The target is the ribonuclease VapC: MIVADANVVIAVSKPGHVHHHDATRIVRDHGVDGIVLHSLTMAEVLVGPAKAGAHAQARRLLAAAGFALSPTGDPTPESLALVRATTSLKMPDACVLATAEHLDTALATFDARLARDAFARGVSIHGLHG

The starting design is an 87-residue minibinder: MSKAEELAYYFDRFVEKLEKVREALRELDDDDDEEALDEFRDAYVDAVDEGNNLLVAMAKGGGLPEEAEEKIDELLEIIRERRRRRR

In silico complex, binder last:
Amino acid sequence: MIVADANVVIAVSKPGHVHHHDATRIVRDHGVDGIVLHSLTMAEVLVGPAKAGAHAQARRLLAAAGFALSPTGDPTPESLALVRATTSLKMPDACVLATAEHLDTALATFDARLARDAFARGVSIHGLHG
Amino acid sequence: MSKAEELAYYFDRFVEKLEKVREALRELDDDDDEEALDEFRDAYVDAVDEGNNLLVAMAKGGGLPEEAEEKIDELLEIIRERRRRRR
């Protein structure tokens, strides 16, 4: 089980994306065990489908690809505030990092700043060759 | 290609990939069989990729056929079954 940011979902969804192959590998390796999204991250990736009225079906396909909400819920507001206060991350990335800490699991991302801040806090990273 | 032709094309491809996942799961008895596991993982991501193509085609048409929803649910059930066997 690992946590992912929105860019992993976007990359797997778009064959022309520069990170498509790497995101497909993440799904190949982790999809059966589960890839957790913060509820804000799930909402973000469903906006495009929602504009076309397809967000329920997109949610089903995401689940089939292994993307799910945390089985124990999102991190507490207090833990999220602490991550936000102790990093330079914007709120969406802070939610992702806080989720990885909440579940004590690795984080998949292609964003170098998120990866660096996560690594500095003891979170293992997938997606940037490290 | 018309919207209807594109939808039919990606629906057929998704169904084909779904059958490959079923075949690979049937051949996967033990996670120690690395070749069977790789074949399952490859079939799995191929089905996900074609599912994404199907979803895009459906969104272009402004609606989603019931049959496509049923096939997406079949992939989800295969993955849920695989997950149960490992736990």
């Amino acid at each position: 089980m690992i946590v992912a940011d929105a860019n992993v979902v976007i990359a797997v969804s778009k064959p022309g994306h520069v990170h498509h192959h790497d995101a497909t590998r993440i799904v190949r390796d982790h999809g059966v065990d589960g890839i957790v999204l913060h509820s804000l991250t799930m909402a973000e990736v469903l906006v495009g489908p929602a504009k076309a009225g397809a967000h329920a079906q997109a949610r089903r396909l995401l689940a089939a690809a292994g993307f799910a909400l945390s089985p124990t819920g999102d991190p507490t507001p207090e833990s999220l505030a602490l991550v936000r206060a102790t990093t330079s991350l914007k709120m969406p990335d802070a939610c992702v990092l806080a989720t990885a800490e909440h579940l004590d699991t690795a984080l998949a991302t292609f964003d170098a700043r998120l990866a660096r801040d996560a690594f500095a806090r003891g979170v293992s990273i997938h997606g940037l060759h490290g | 290609m018309s919207k209807a032709e594109e939808l039919a094309y990606y629906f057929d491809r998704f169904v084909e990939k779904l059958e490959k996942v079923r075949e690979a799961l049937r051949e996967l008895d033990d996670d120690d069989d690395e070749e069977a596991l790789d074949e399952f993982r490859d079939a799995y991501v191929d089905a996900v990729d074609e599912g994404n193509n199907l979803l895009v085609a459906m969104a272009k048409g402004g609606g989603l056929p019931e049959e496509a929803e049923e096939k997406i649910d079949e992939l989800l059930e295969i993955i849920r079954e695989r997950r149960r066997r490992r736990r």

The site is mostly helical. Target residues Val27, Val32, Leu61, Ala64 and Ala65 form a nonpolar patch, bordered by Arg28, Asp33, Gln57 and Arg60, and the binder covers it with its second and third helices. All effects on binding described here come from a model that predicts structures, as do the structures themselves, and none from experiment. Each candidate is compared with its parent, the best design so far.

## Positions 44 and 72

What happens when the binder takes Y44T and I72F? The result is a predicted loss. Binder Tyr44, on helix 2, lies against target Val27, Gly31 and Ala65 and hydrogen bonds to the backbone of Ala64 and Ala65, while the shorter threonine only grazes Ala64. On helix 3, Phe72 keeps target Leu61 but trades Arg60 for Gln57. The missing tyrosine contacts are a plausible cause.

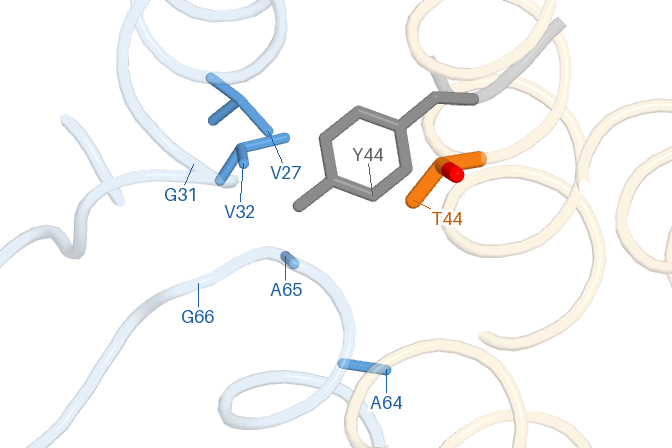
Y44T near target Val27, Ala64 and Ala65, with the old side chain gray, the new one orange and target residues blue. These views use one predicted model apiece and draw its polar contacts as dashes; the discussion ignores those that don't recur across predictions.

## Positions 42 and 79

How do D42N and I79Y fare? They are predicted to be strongly deleterious. In the parent, binder Asp42 forms a salt bridge with target Arg28, and binder Ile79 rests on target Val32. Removing the charge or adding bulk could each hurt, but the complex is too uncertain to show new contacts.

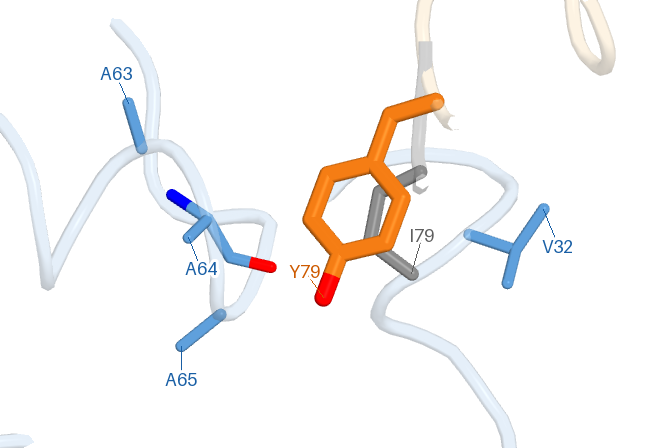
I79Y laid onto the parent's pose, near target Val32 and Ala64.

## Positions 72 and 82

What if I72F is paired with R82D? A large predicted loss follows, with no reliable placement of the binder. The original helix 3 residues touch target Arg60 and Leu61 from position 72, and Val32 from position 82. Aspartate may lack the reach of arginine's long stem, though neither mutation is tested alone.

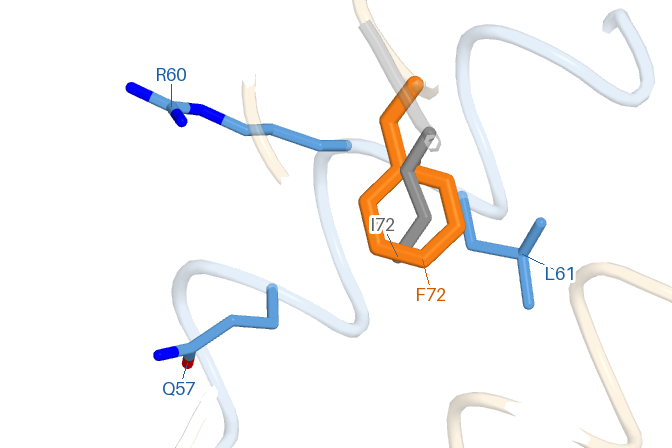
I72F beside target Gln57, Arg60 and Leu61.

## Positions 55 and 73

What do L55F and D73P do? Together they are computed to be highly unfavorable. On helix 2, Phe55 keeps leucine's contacts with target Gln57, Ala58 and Leu61 and adds Ala54. Binder Pro73, however, gives up the salt bridge to target Arg60. Proline also lacks the backbone hydrogen that helices use for bonding, making it the likelier cause.

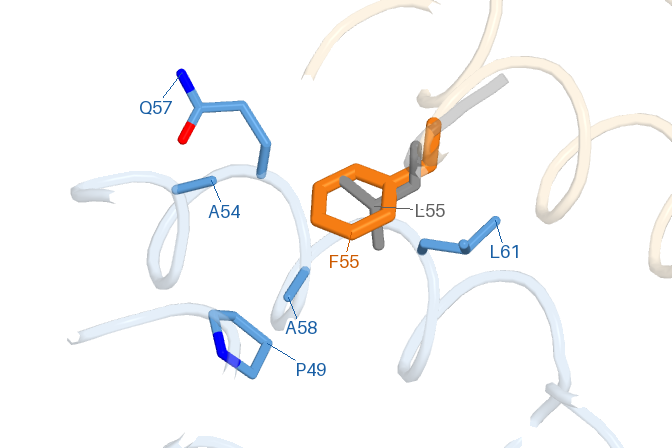
L55F among target Ala54, Gln57, Ala58 and Leu61.

## Positions 49 and 79

How does the design respond to D49E and I79V? The pair is predicted to be neutral, and the parent stays. Binder Asp49 hardly reaches the target, whereas the longer glutamate hydrogen bonds to target Thr24. The smaller binder Val79 draws back from target Val32. These changes may cancel, or both may matter little.

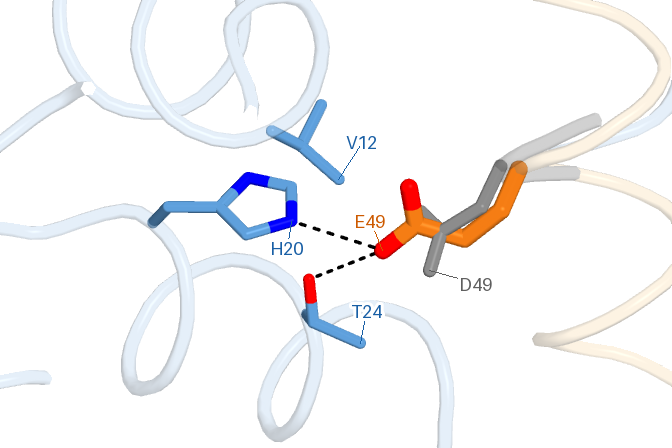
D49E facing target Val12, His20 and Thr24.

## Positions 55 and 72

Where do L55Y and I72R lead? They bring a large predicted loss, and no trustworthy complex emerges. Both original side chains cover target Leu61. Their replacements are larger and more polar, and binder Arg72 might also be repelled by target Arg60.

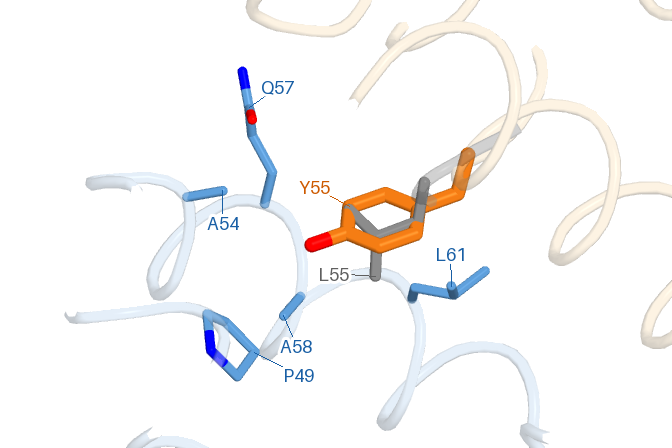
L55Y near target Gln57, Ala58 and Leu61.

## Positions 64 and 72

What comes of L64V with I72Y? This candidate gives a large predicted gain and becomes the parent, carrying both mutations forward. In the binder's loop, Val64 keeps target Gln57 and releases Ala54. Binder Tyr72 retains isoleucine's contacts with target Arg60 and Leu61 and adds Gln57, while binder Asn52 gains a hydrogen bond to the backbone of target Ser13. A broad ring with a polar tip plausibly suits this border between nonpolar and polar surface, but the loop mutation may share the credit.

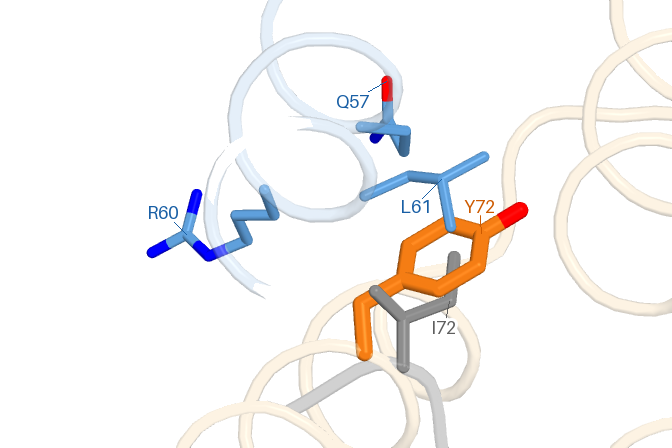
I72Y against target Gln57, Arg60 and Leu61.

## Positions 52 and 72

What is the effect of N52S with the reversal Y72I? It is predicted to be strongly deleterious. Binder Ser52 loses asparagine's hydrogen bond and most of its contact with target Ser13, and binder Ile72 no longer reaches target Gln57. This fits a useful role for the tyrosine, although the serine could also be responsible.

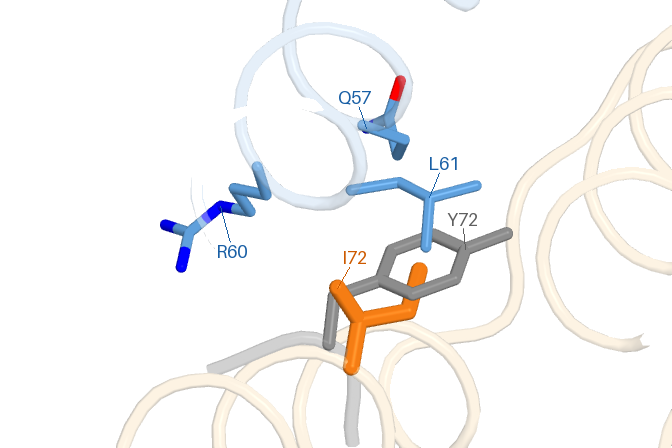
Y72I beside target Gln57, Arg60 and Leu61.

## Positions 48 and 83

How do V48I and R83V compare with the parent? They are computed to be unfavorable. Binder Ile48 extends valine's contact with target Ala65 to Leu61 and Ala64. Binder Val83, though, cannot make arginine's hydrogen bonds to the backbone of target Gly31 and Val32, and binder Ile79 also leaves target Val32. The loosening of helix 3 may outweigh the added packing.

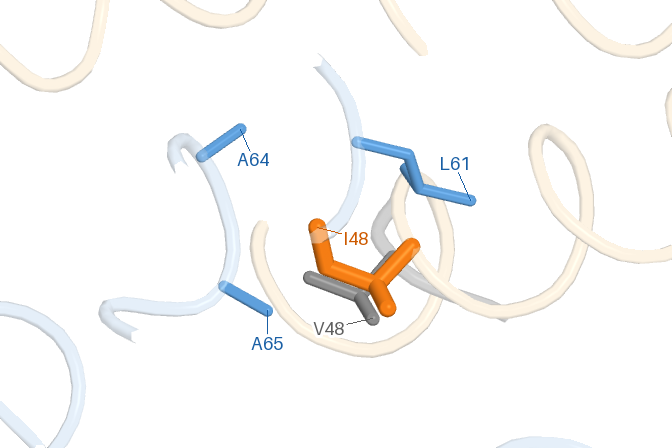
V48I near target Leu61, Ala64 and Ala65.

## Positions 41 and 69

What about R41K and E69D? This candidate is predicted to be neutral and is not kept. Binder Lys41 still lies against the like-charged target Arg28. Binder Asp69 keeps the hydrogen bond to target Gln57 and the salt bridge to Arg60. With charges preserved, these positions seem to tolerate a shorter side chain.

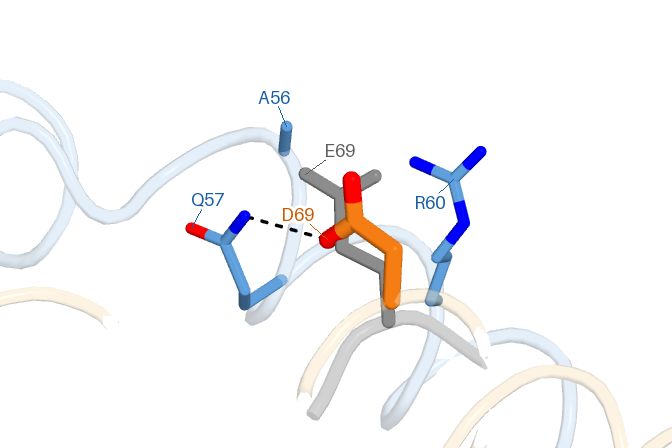
E69D beside target Gln57 and Arg60.

## Positions 49 and 59

What follows from D49P and A59S? The predicted loss is large, and the binder cannot be placed with confidence. Binder Asp49 only skims target Val12, His20 and Thr24, as binder Ala59 does target Ala52, so lost contacts explain little. Proline may instead distort helix 2.

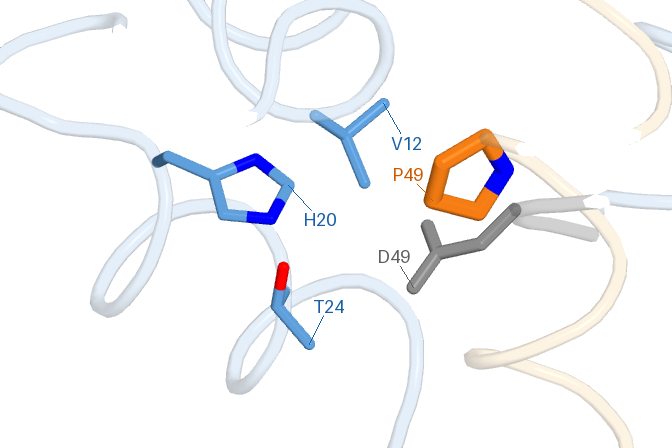
D49P near target Val12, His20 and Thr24.

## Positions 69 and 72

How does E69M with Y72H turn out? It is computed to be very unfavorable. Binder Met69 still touches target Gln57 and Arg60, but without glutamate's hydrogen bond or salt bridge. Binder His72 loses both of those residues and keeps only target Leu61. New nonpolar contacts on helix 2 apparently cannot make up for this.

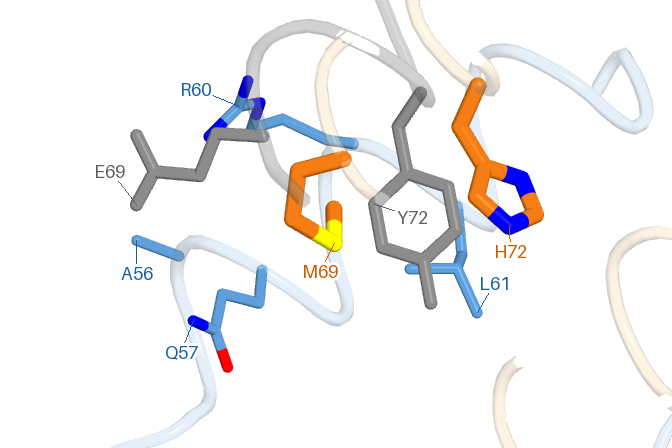
E69M and Y72H with target Gln57, Arg60 and Leu61.

## Positions 42 and 75

What do D42M and L75S bring? They are predicted to be severely deleterious, leaving no dependable arrangement to inspect. Methionine cannot replace the salt bridge to target Arg28, and serine offers little of the nonpolar surface that binder Leu75 sets against target Ala64. This is another large predicted loss involving binder Asp42, again alongside a second mutation.

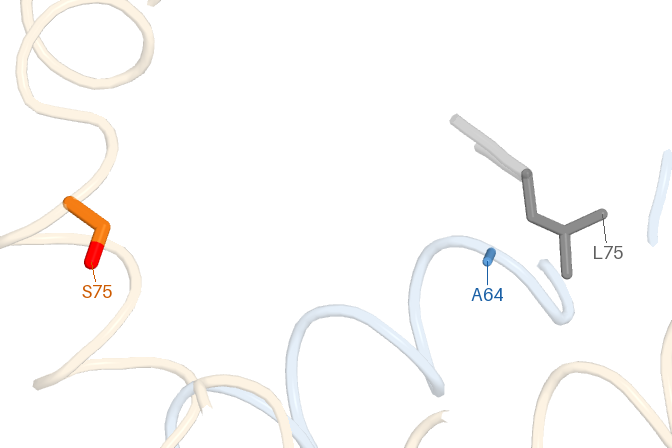
L75S laid onto the parent's pose, beside target Ala64.

## Positions 44 and 55

How does the binder do with Y44S and L55V? It takes a large predicted loss, and its position becomes uncertain. In the parent, binder Tyr44 spans target Val27, Gly31 and Ala65, and binder Leu55 covers target Gln57, Ala58 and Leu61. Shrinking both probably leaves helix 2 poorly supported.

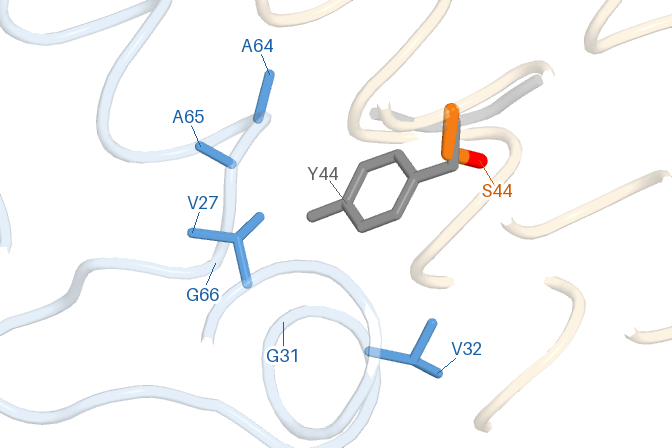
Y44S laid onto the parent's pose, near target Val27, Gly31 and Ala65.

## Positions 52 and 76

What results from N52V and L76I? The combination is predicted to be neutral, so the parent remains. Binder Val52 loses the hydrogen bond to target Ser13 but stays against it and touches Leu61. Binder Ile76 keeps target Ala63 and Ala64 and adds Arg60. The hydrogen bond appears dispensable when packing is maintained.

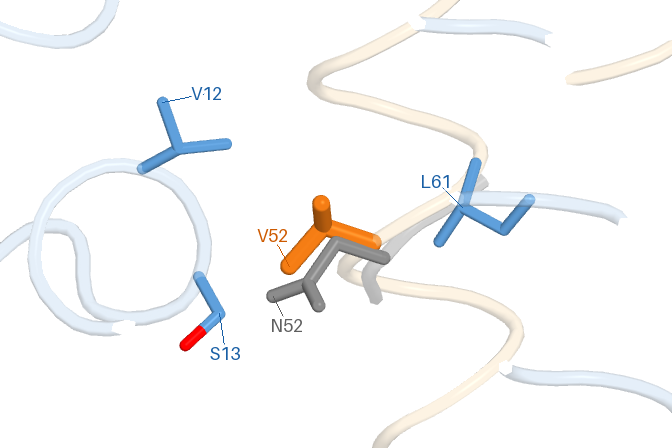
N52V beside target Val12, Ser13 and Leu61.

## Positions 38 and 79

What happens with D38H and I79L? The pair is predicted to be deleterious. Binder His38 makes a hydrogen bond to target Arg28 where aspartate makes a salt bridge. Binder Leu79 still meets target Val32, though binder Tyr44 slips off target Val27 and Gly31. Weaker charge pairing is a reasonable explanation, and the shifted packing may contribute.

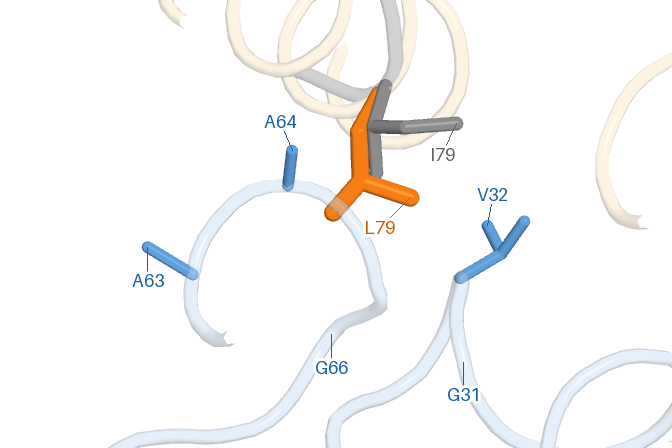
I79L near target Gly31, Val32 and Ala64.

## Positions 52 and 76 again

How does N52S fare alongside L76Q? This pairing is computed to be strongly unfavorable. Binder Ser52 again loses the hydrogen bond and only brushes target Ser13 and Leu61. Binder Gln76 keeps target Ala63 and Ala64, but brings a polar amide to nonpolar neighbors. Either could hurt, and serine may simply fill too little of the space that asparagine or valine occupies.

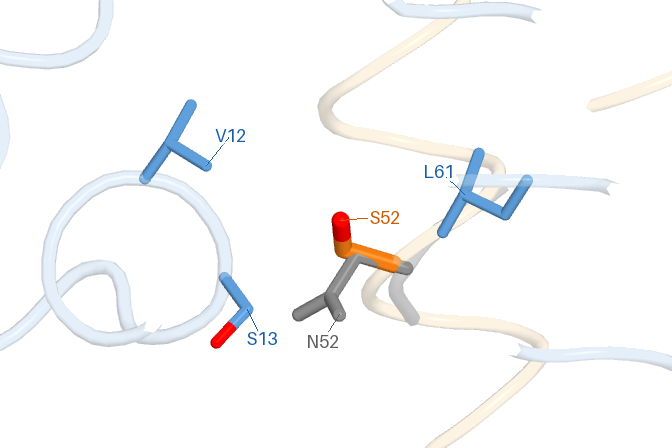
N52S facing target Val12, Ser13 and Leu61.

## Positions 44 and 48

What does Y44H do together with V48I? The combination is predicted to be beneficial, and both mutations are kept. Binder His44 retains contact with target Ala65 and the hydrogen bond to the Ala64 backbone, while giving up tyrosine's other contacts. Binder Ile48 covers target Ala64 as well as Ala65. A smaller ring may fit well beside a larger neighbor, but contacts also disappear elsewhere, so the interface does not fully explain the gain.

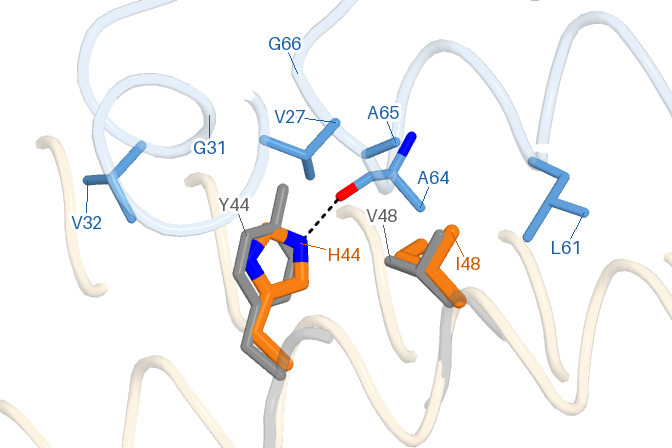
Y44H and V48I near target Val27, Leu61, Ala64 and Ala65.

## The resulting design

The best design overall carries Y44H, V48I, L64V and I72Y, a large predicted gain over the start: MSKAEELAYYFDRFVEKLEKVREALRELDDDDDEEALDEFRDAHVDAIDEGNNLLVAMAKGGGVPEEAEEKYDELLEIIRERRRRRR

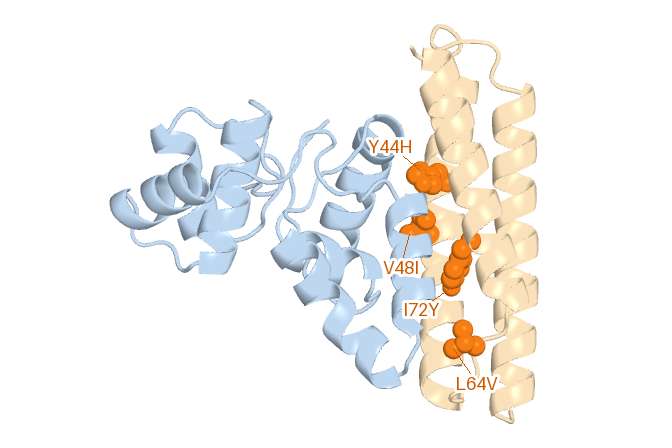
The final complex, with the target pale blue, the binder pale orange and side chains that differ from the start as orange spheres.

## What the target asks of a binder

Because the mutations come in pairs, preferences at single positions are inferences. In the center, the predictions favor nonpolar binder side chains: Val45 on target Val27, Ile48, Leu75 and Leu76 around target Ala64, and Leu55 by target Ala58. Binder position 44 does best with a ring that can hydrogen bond to the target backbone, either tyrosine or, alongside Ile48, histidine. At binder position 72 they favor tyrosine, introduced with Val64, spanning target Gln57, Arg60 and Leu61. Position 52 accepts asparagine or valine against target Ser13.

Around the rim, the predictions favor acidic binder residues at 38 and 42 for target Arg28, and at 69 and 73 for target Arg60. They also favor keeping binder Arg83 bonded to the backbone of target Val32. They disfavor candidates that remove these charges, put proline in either interface helix, place small polar residues at 44, 52 or 75, or use phenylalanine, histidine or arginine at 72.